The target was a KTSC domain-containing protein from Microbacterium: MKRVTVESSVIAEVGYDPDLSAMDVLFTTGELYRYYAVPPSVHRGLIGADSPGAFFSQRVRDVYPVEHVGLG

The starting binder was a nanobody: QVQLAESGGGLVQAGGSLRLSCAASGRTSSLFWMGWFRQAPGKERDFVAGILIDKGRKYYADSVKGRFTITRDNYKNTLYLQMDSLKPEDTAVYYCKGVDRLPGTGLWDPVWGQGTLVTVSS

Predicted starting complex, target first:
Amino acid sequence: MKRVTVESSVIAEVGYDPDLSAMDVLFTTGELYRYYAVPPSVHRGLIGADSPGAFFSQRVRDVYPVEHVGLG
Amino acid sequence: QVQLAESGGGLVQAGGSLRLSCAASGRTSSLFWMGWFRQAPGKERDFVAGILIDKGRKYYADSVKGRFTITRDNYKNTLYLQMDSLKPEDTAVYYCKGVDRLPGTGLWDPVWGQGTLVTVSS
């Protein structure tokens, strides 16, 4: 498990499984999204970004297939 | 493998207070986020408040800021929601949610309680 707390008012936590190329994004609202086919470089980019919310909006959201996990 | 059980709901007059509890049992050490959602009749389930367990960071929906307080007793593995200055629009079924690590993966599993009804009369 690759759980990393991201400094952002929108994103609370990011997890990543390199074997599945899957990235979990937990928002401060408790909503959990699972993104598929996410390269390790995109995961590293998100956790290292100056603005993780901006990175997510530009490079992740609407780019990779997604599942809303747990129907919040 | 984590189970959540809510309690503390009931009928209260506007301006009153209630405290909800959510007891976590099972493999609770893998939980890293817990929170409360609510669902009014005919509406979607909405976020109320959450806590990032390791850091103690707390988050609130704008509609409850200053009125509701989320806390967690790490020893008892119990999450609380203190609800003050209650309004009729706070009427809803309140659900406890936890986010749990899956063994052997970098992914997570959400878990929900059964809900507890809060009715705020005017």
């Amino acid at each position: 498990m690759k759980r990393v707390t991201v400094e952002s008012s929108v994103i609370a936590e990011v997890g990543y499984d390199p074997d599945l190329s899957a990235m979990d994004v937990l928002f401060t609202t408790g909503e959990l999204y699972r993104y598929y086919a996410v390269p390790p470089s995109v995961h590293r980019g998100l956790i290292g970004a100056d603005s993780p919310g901006a990175f997510f909006s530009q490079r992740v959201r609407d780019v990779y297939p997604v599942e809303h996990v747990g129907l919040g | 493998q984590v189970q959540l059980a809510e309690s503390g709901g009931g009928l209260v007059q506007a301006g009153g207070s209630l405290r909800l509890s959510c007891a976590a049992s099972g493999r609770t050490s893998s939980l890293f986020w817990m929170g409360w959602f609510r669902q009014a009749p005919g509406k979607e389930r909405d976020f109320v408040a959450g806590i990032l367990i390791d850091k103690g960071r707390k988050y609130y929906a704008d509609s409850v800021k200053g009125r509701f307080t989320i806390t967690r007793d790490n020893y008892k593995n119990t999450l609380y929601l203190q609800m003050d200055s209650l309004k009729p629009e706070d009427t809803a079924v309140y659900y406890c949610k936890g986010v749990d690590r899956l063994p052997g993966t970098g992914l997570w599993d959400p878990v929900w309680g059964q809900g507890t009804l809060v009715t705020v009369s005017s």

The site lay mainly on target strands, where Leu26 and Leu32 offered hydrophobic surface among the charged Arg3, Glu13, Asp17, Asp24 and Arg34. The nanobody, numbered sequentially here, met it with all three CDR loops and some framework residues. Structures and binding changes alike were predicted, never measured. Each mutant was made from, and compared with, the best design so far, called the reference.

G106K+P110W altered CDR3, where the Gly106 backbone hydrogen-bonded to target Asp17 and Pro110 rested on target Val69 and Gly70. The result was a predicted loss. The mutant could not be placed reliably; either larger side chain might have crowded the interface.

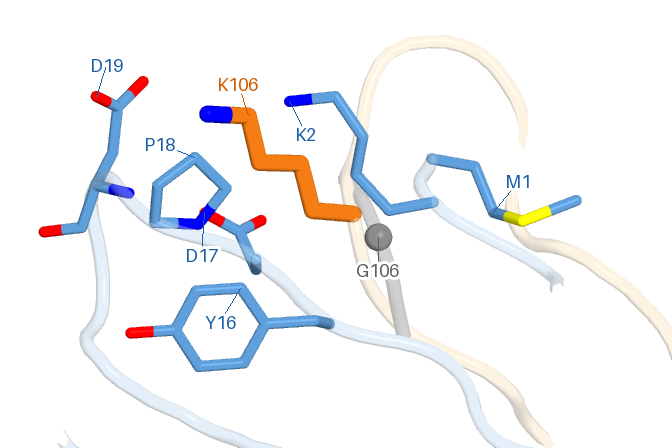
G106K, overlaid on the earlier pose, with the old side chain gray, the new one orange and target residues, including Tyr16 and Asp17, blue. Here and below, any dashes link polar atoms that lie close in one sampled model; some don't hold up in repeat predictions, and the text doesn't count them.

P110V changed only the proline beside target Val69 and Gly70. It brought a predicted gain and became the reference. Valine also reached target Leu32, while binder Trp33 gained a hydrogen bond to the target Thr28 backbone and binder Gly106 lost its bond. Relief from proline's backbone constraint may have helped.

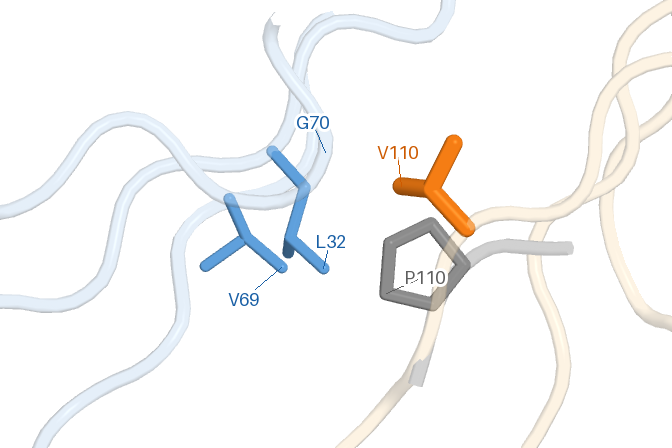
P110V with target Leu32, Val69 and Gly70.

V99M lengthened a CDR3 side chain lying against target Leu26. It was predicted to be damaging. No dependable pose emerged, perhaps because methionine needed more room than valine.

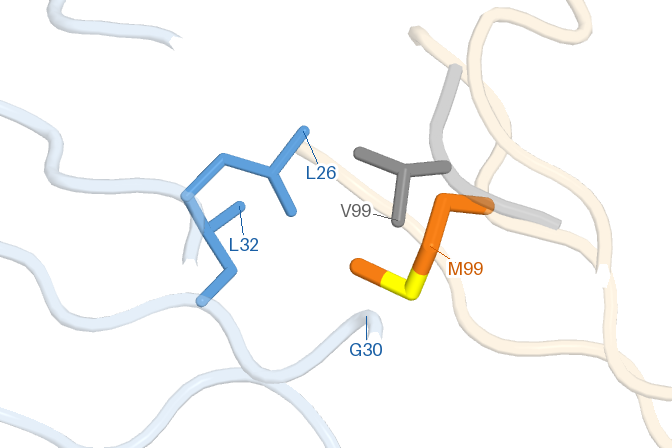
V99M with target Leu26, Gly30 and Leu32.

In CDR2, L52F replaced a leucine that touched target Ala12 in the reference. A large predicted loss followed. The binding geometry was uncertain, but a rigid ring may have fitted poorly there.

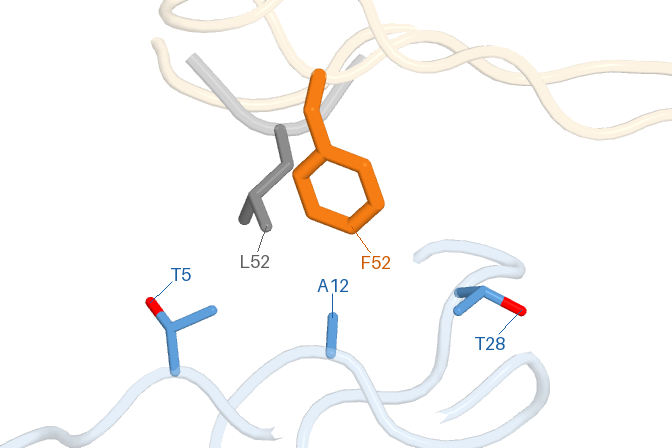
L52F with target Thr5, Ala12 and Thr28.

L107W enlarged a CDR3 residue in contact with target Arg34. This gave a predicted loss. Tryptophan additionally reached target Met1, Asp17, Leu20, Ala22 and Asp24, but the backbone of binder Trp108 lost its hydrogen bond to target Asp24. The broader contact apparently did not repay that disturbance.

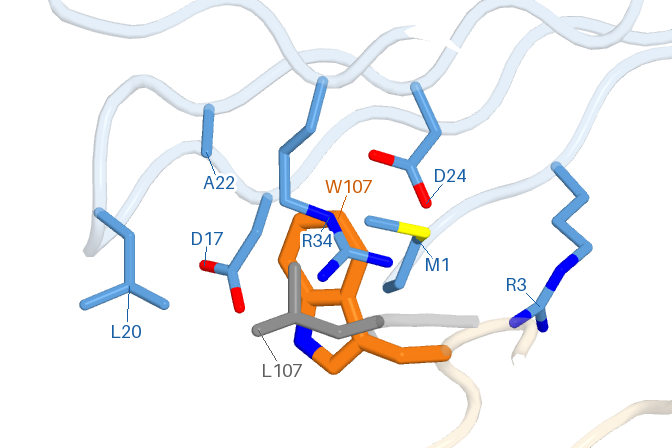
L107W with target Asp17, Asp24, Arg34 and their neighbours.

V110I added a carbon to the valine touching target Leu32, Val69 and Gly70. It was predicted to be severely damaging. No trustworthy pose was obtained, though such sensitivity suggested a tight limit on size.

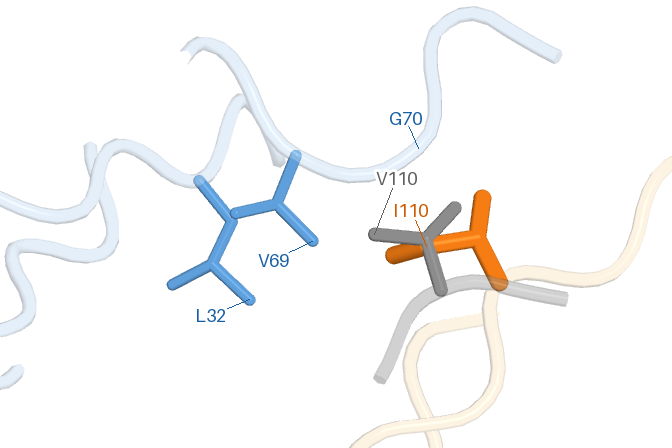
V110I with target Leu32, Val69 and Gly70.

V110A instead shortened the same valine. It was predicted to be tolerated, without advantage, so valine stayed. Alanine only grazed target Val69 and Gly70, and other contacts shifted: binder Trp33 and Val99 lost interactions, while binder Lys55 gained a salt bridge to target Glu13. Compactness at position 110 therefore seemed more important than reaching target Leu32.

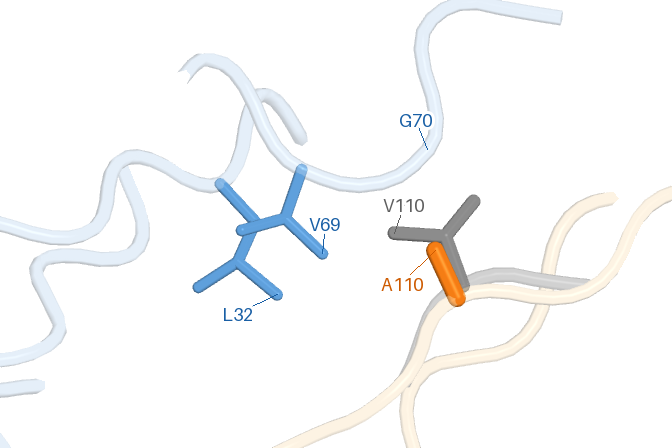
V110A with target Leu32, Val69 and Gly70.

W33L replaced the CDR1 tryptophan that covered target Leu26, Thr29 and Gly30 and hydrogen-bonded to the target Thr28 backbone. The predicted loss was large. The mutant's contacts could not be established, but leucine has neither the indole's broad face nor its hydrogen-bond donor, and both plausibly mattered.

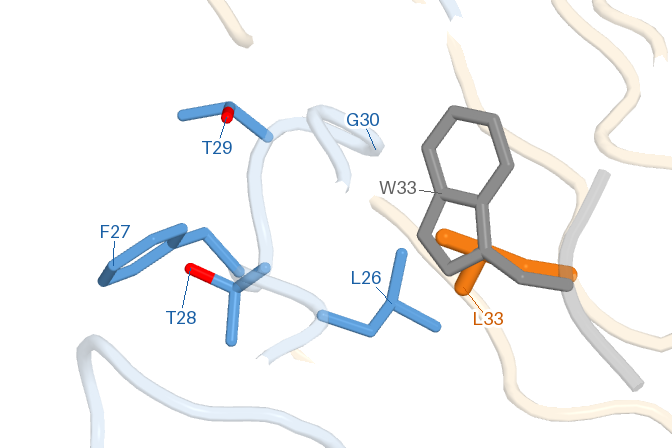
W33L with target Leu26 through Gly30.

D54G+W108F combined substitutions in CDR2 and CDR3. Asp54 had only brushed target Arg3, whereas Trp108 lay across target Arg3, Glu13, Val14, Gly15, Asp24, Leu26 and Leu32. The pair produced a large predicted gain and became the reference. Gly54 made no lasting contact. Phe108 kept most of the tryptophan's contacts and its backbone hydrogen bonds to target Asp24 and Arg34, and binder Thr105 gained a bond to target Asp17. A smaller ring may have let CDR3 settle better, but neither substitution was tested alone.

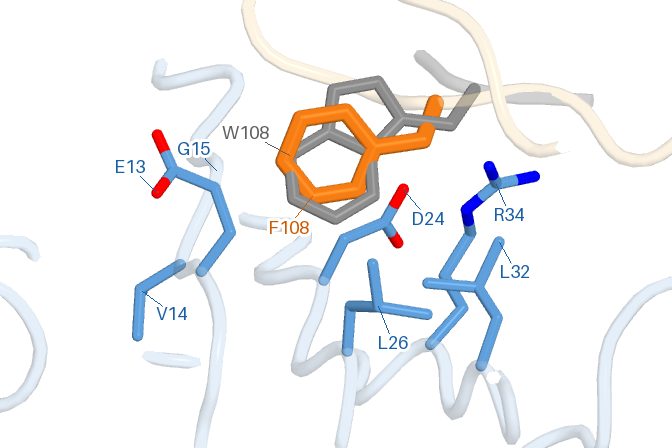
W108F with target Glu13, Gly15, Asp24, Leu32, Arg34 and their neighbours.

D100Y changed a CDR3 aspartate with no persistent target contact. It was predicted to be advantageous and was carried forward. Tyrosine made no stable contact either, so the interface did not explain the gain.

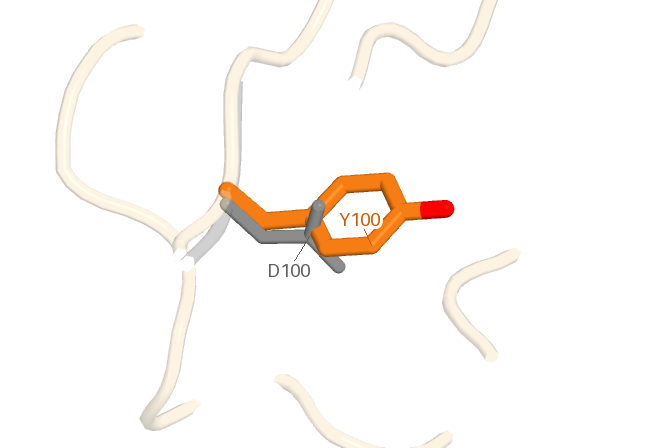
D100Y, with no target residue near enough to draw.

Y59F removed the hydroxyl from a CDR2 tyrosine resting on target Thr28. Predicted binding was essentially unchanged, and the reference stood. Phenylalanine kept that contact, suggesting that the ring was sufficient.

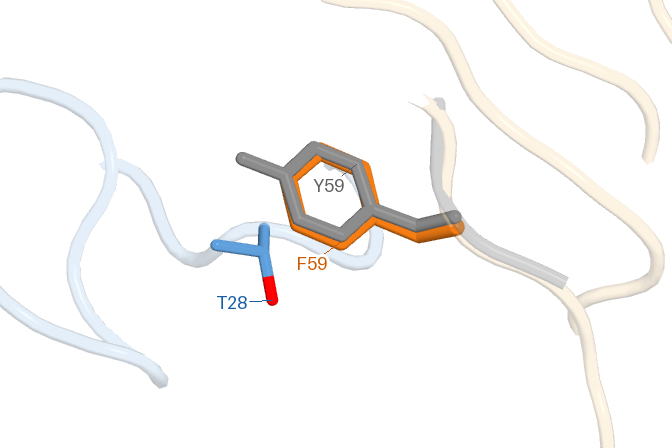
Y59F with target Thr28.

R101N replaced a CDR3 arginine that formed a salt bridge with target Glu13 while lying against the similarly charged target Arg3. The outcome was a predicted loss. Asparagine hydrogen-bonded to that arginine, but the salt bridge disappeared, as did the bond from binder Thr105 to target Asp17. These interactions seemed to outweigh any repulsion relieved.

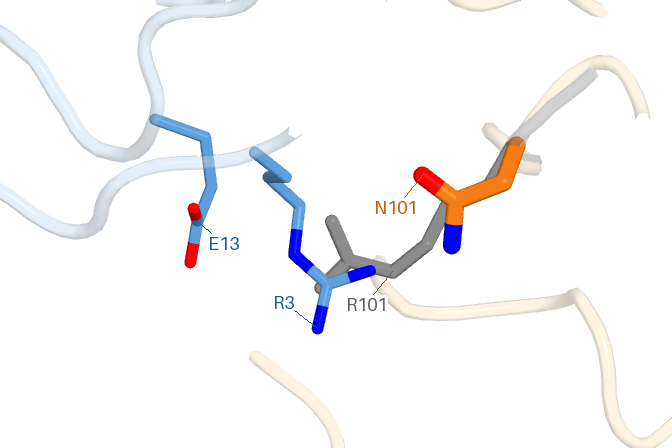
R101N with target Arg3 and Glu13.

L102Y+G106V altered CDR3 residues that hydrogen-bonded through their backbones, Leu102 to target Arg3 and Gly106 to the target Tyr16 backbone. The pair was predicted to be strongly damaging. Tyr102 held no steady contact, and Val106 touched target Tyr16 and Asp17 without the backbone bond. Binder Arg101 and Thr105 also lost their bonds to target Glu13 and Asp17, respectively. The loop had probably shifted, although either substitution could have been responsible.

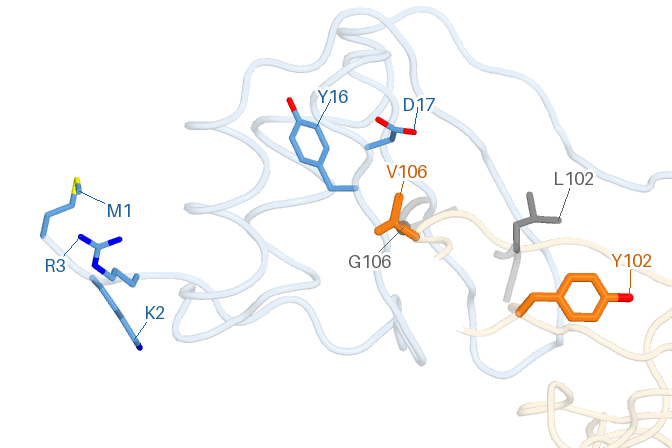
L102Y+G106V with target Arg3, Tyr16, Asp17 and their neighbours.

F32E put an acid in place of the CDR1 ring contacting target Glu13 and Leu26. It was predicted to be neutral and was not retained. Glu32 sat near the like charge of target Glu13, and binder Arg101 lost its salt bridge. The contacts did not explain this tolerance.

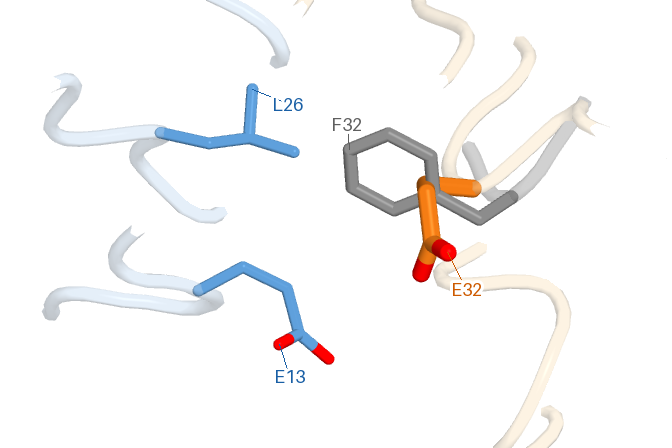
F32E with target Glu13 and Leu26.

V99W introduced an aromatic side chain where valine met target Leu26. It caused a large predicted loss. The complex could not be modelled with confidence, but together with V99M the result suggested that space was limited.

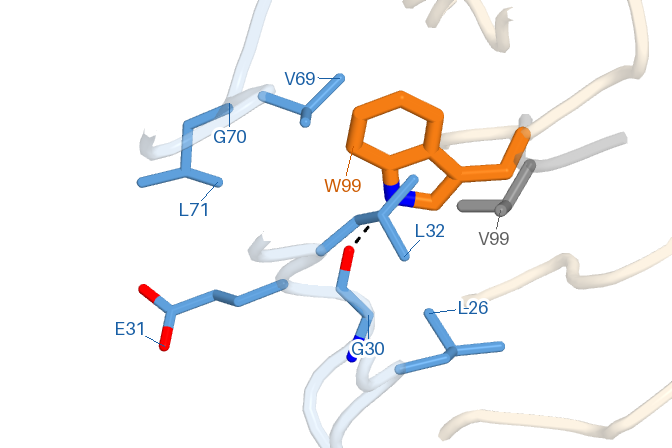
V99W with target Leu26, Gly30, Leu32, Val69 and their neighbours.

F108P replaced the ring spanning target Glu13 to Gly15 and Leu32, at a position whose backbone bonded to target Asp24 and Arg34. This was predicted to be highly damaging. No reliable pose was found; proline lacks both an aromatic surface and a backbone NH, and losing either could have contributed.

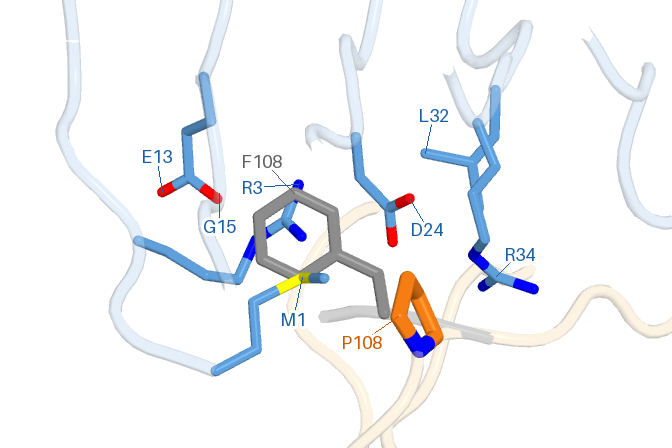
F108P with target Glu13, Gly15, Asp24, Arg34 and their neighbours.

R101L put a hydrophobic side chain in place of the arginine touching target Arg3 and Glu13. A predicted loss resulted. Leucine still lay against target Arg3, but the salt bridge and the bond from binder Thr105 to target Asp17 were again absent. As with asparagine, removing the positive charge appeared costly.

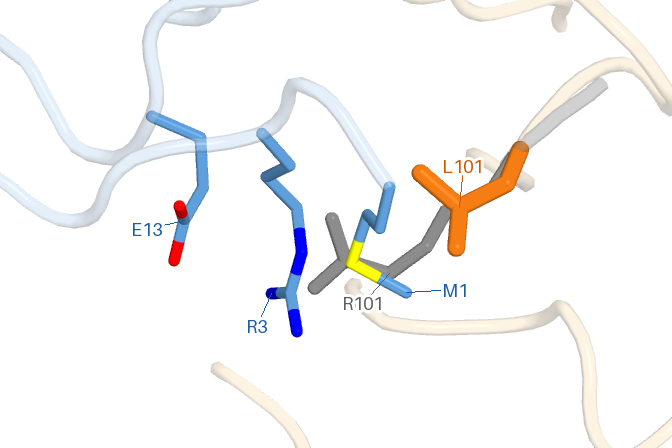
R101L with target Met1, Arg3 and Glu13.

The best design carried D54G+D100Y+W108F+P110V, with a confidently modelled interface and a large predicted gain over the start: QVQLAESGGGLVQAGGSLRLSCAASGRTSSLFWMGWFRQAPGKERDFVAGILIGKGRKYYADSVKGRFTITRDNYKNTLYLQMDSLKPEDTAVYYCKGVYRLPGTGLFDVVWGQGTLVTVSS

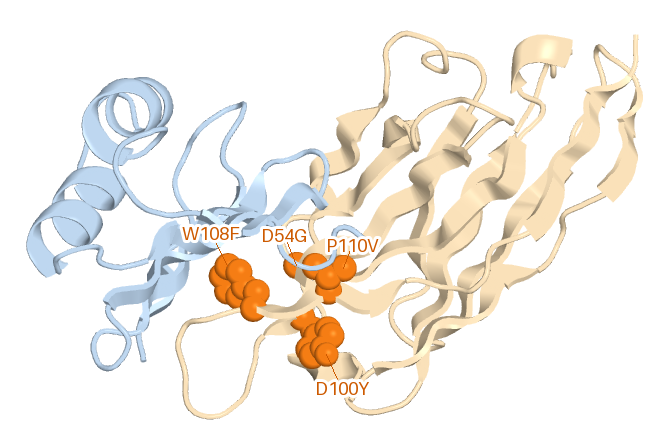
The final complex, with the target pale blue, the binder pale orange and side chains differing from the start as orange spheres.

Overall, the predictions favored a binder with an aromatic ring at position 108 across the target strands and tryptophan at 33 against target Leu26 to Gly30. Phenylalanine was preferred at 108, though only tested together with Gly54. They also favored arginine at 101 opposite target Glu13, and a CDR3 whose backbone at 102, 106 and 108 could hydrogen-bond to the target. Nearby hydrophobic positions suited modest side chains: valine at 99, valine or alanine at 110, and leucine at 52 and 107. Tyrosine at 100 helped for no evident reason, while the hydroxyl at 59 and the ring at 32 appeared dispensable. The predictions disfavored added bulk at 52, 99, 107 and 110, proline at 108, and trading CDR3 hydrogen bonds for broader side-chain contact.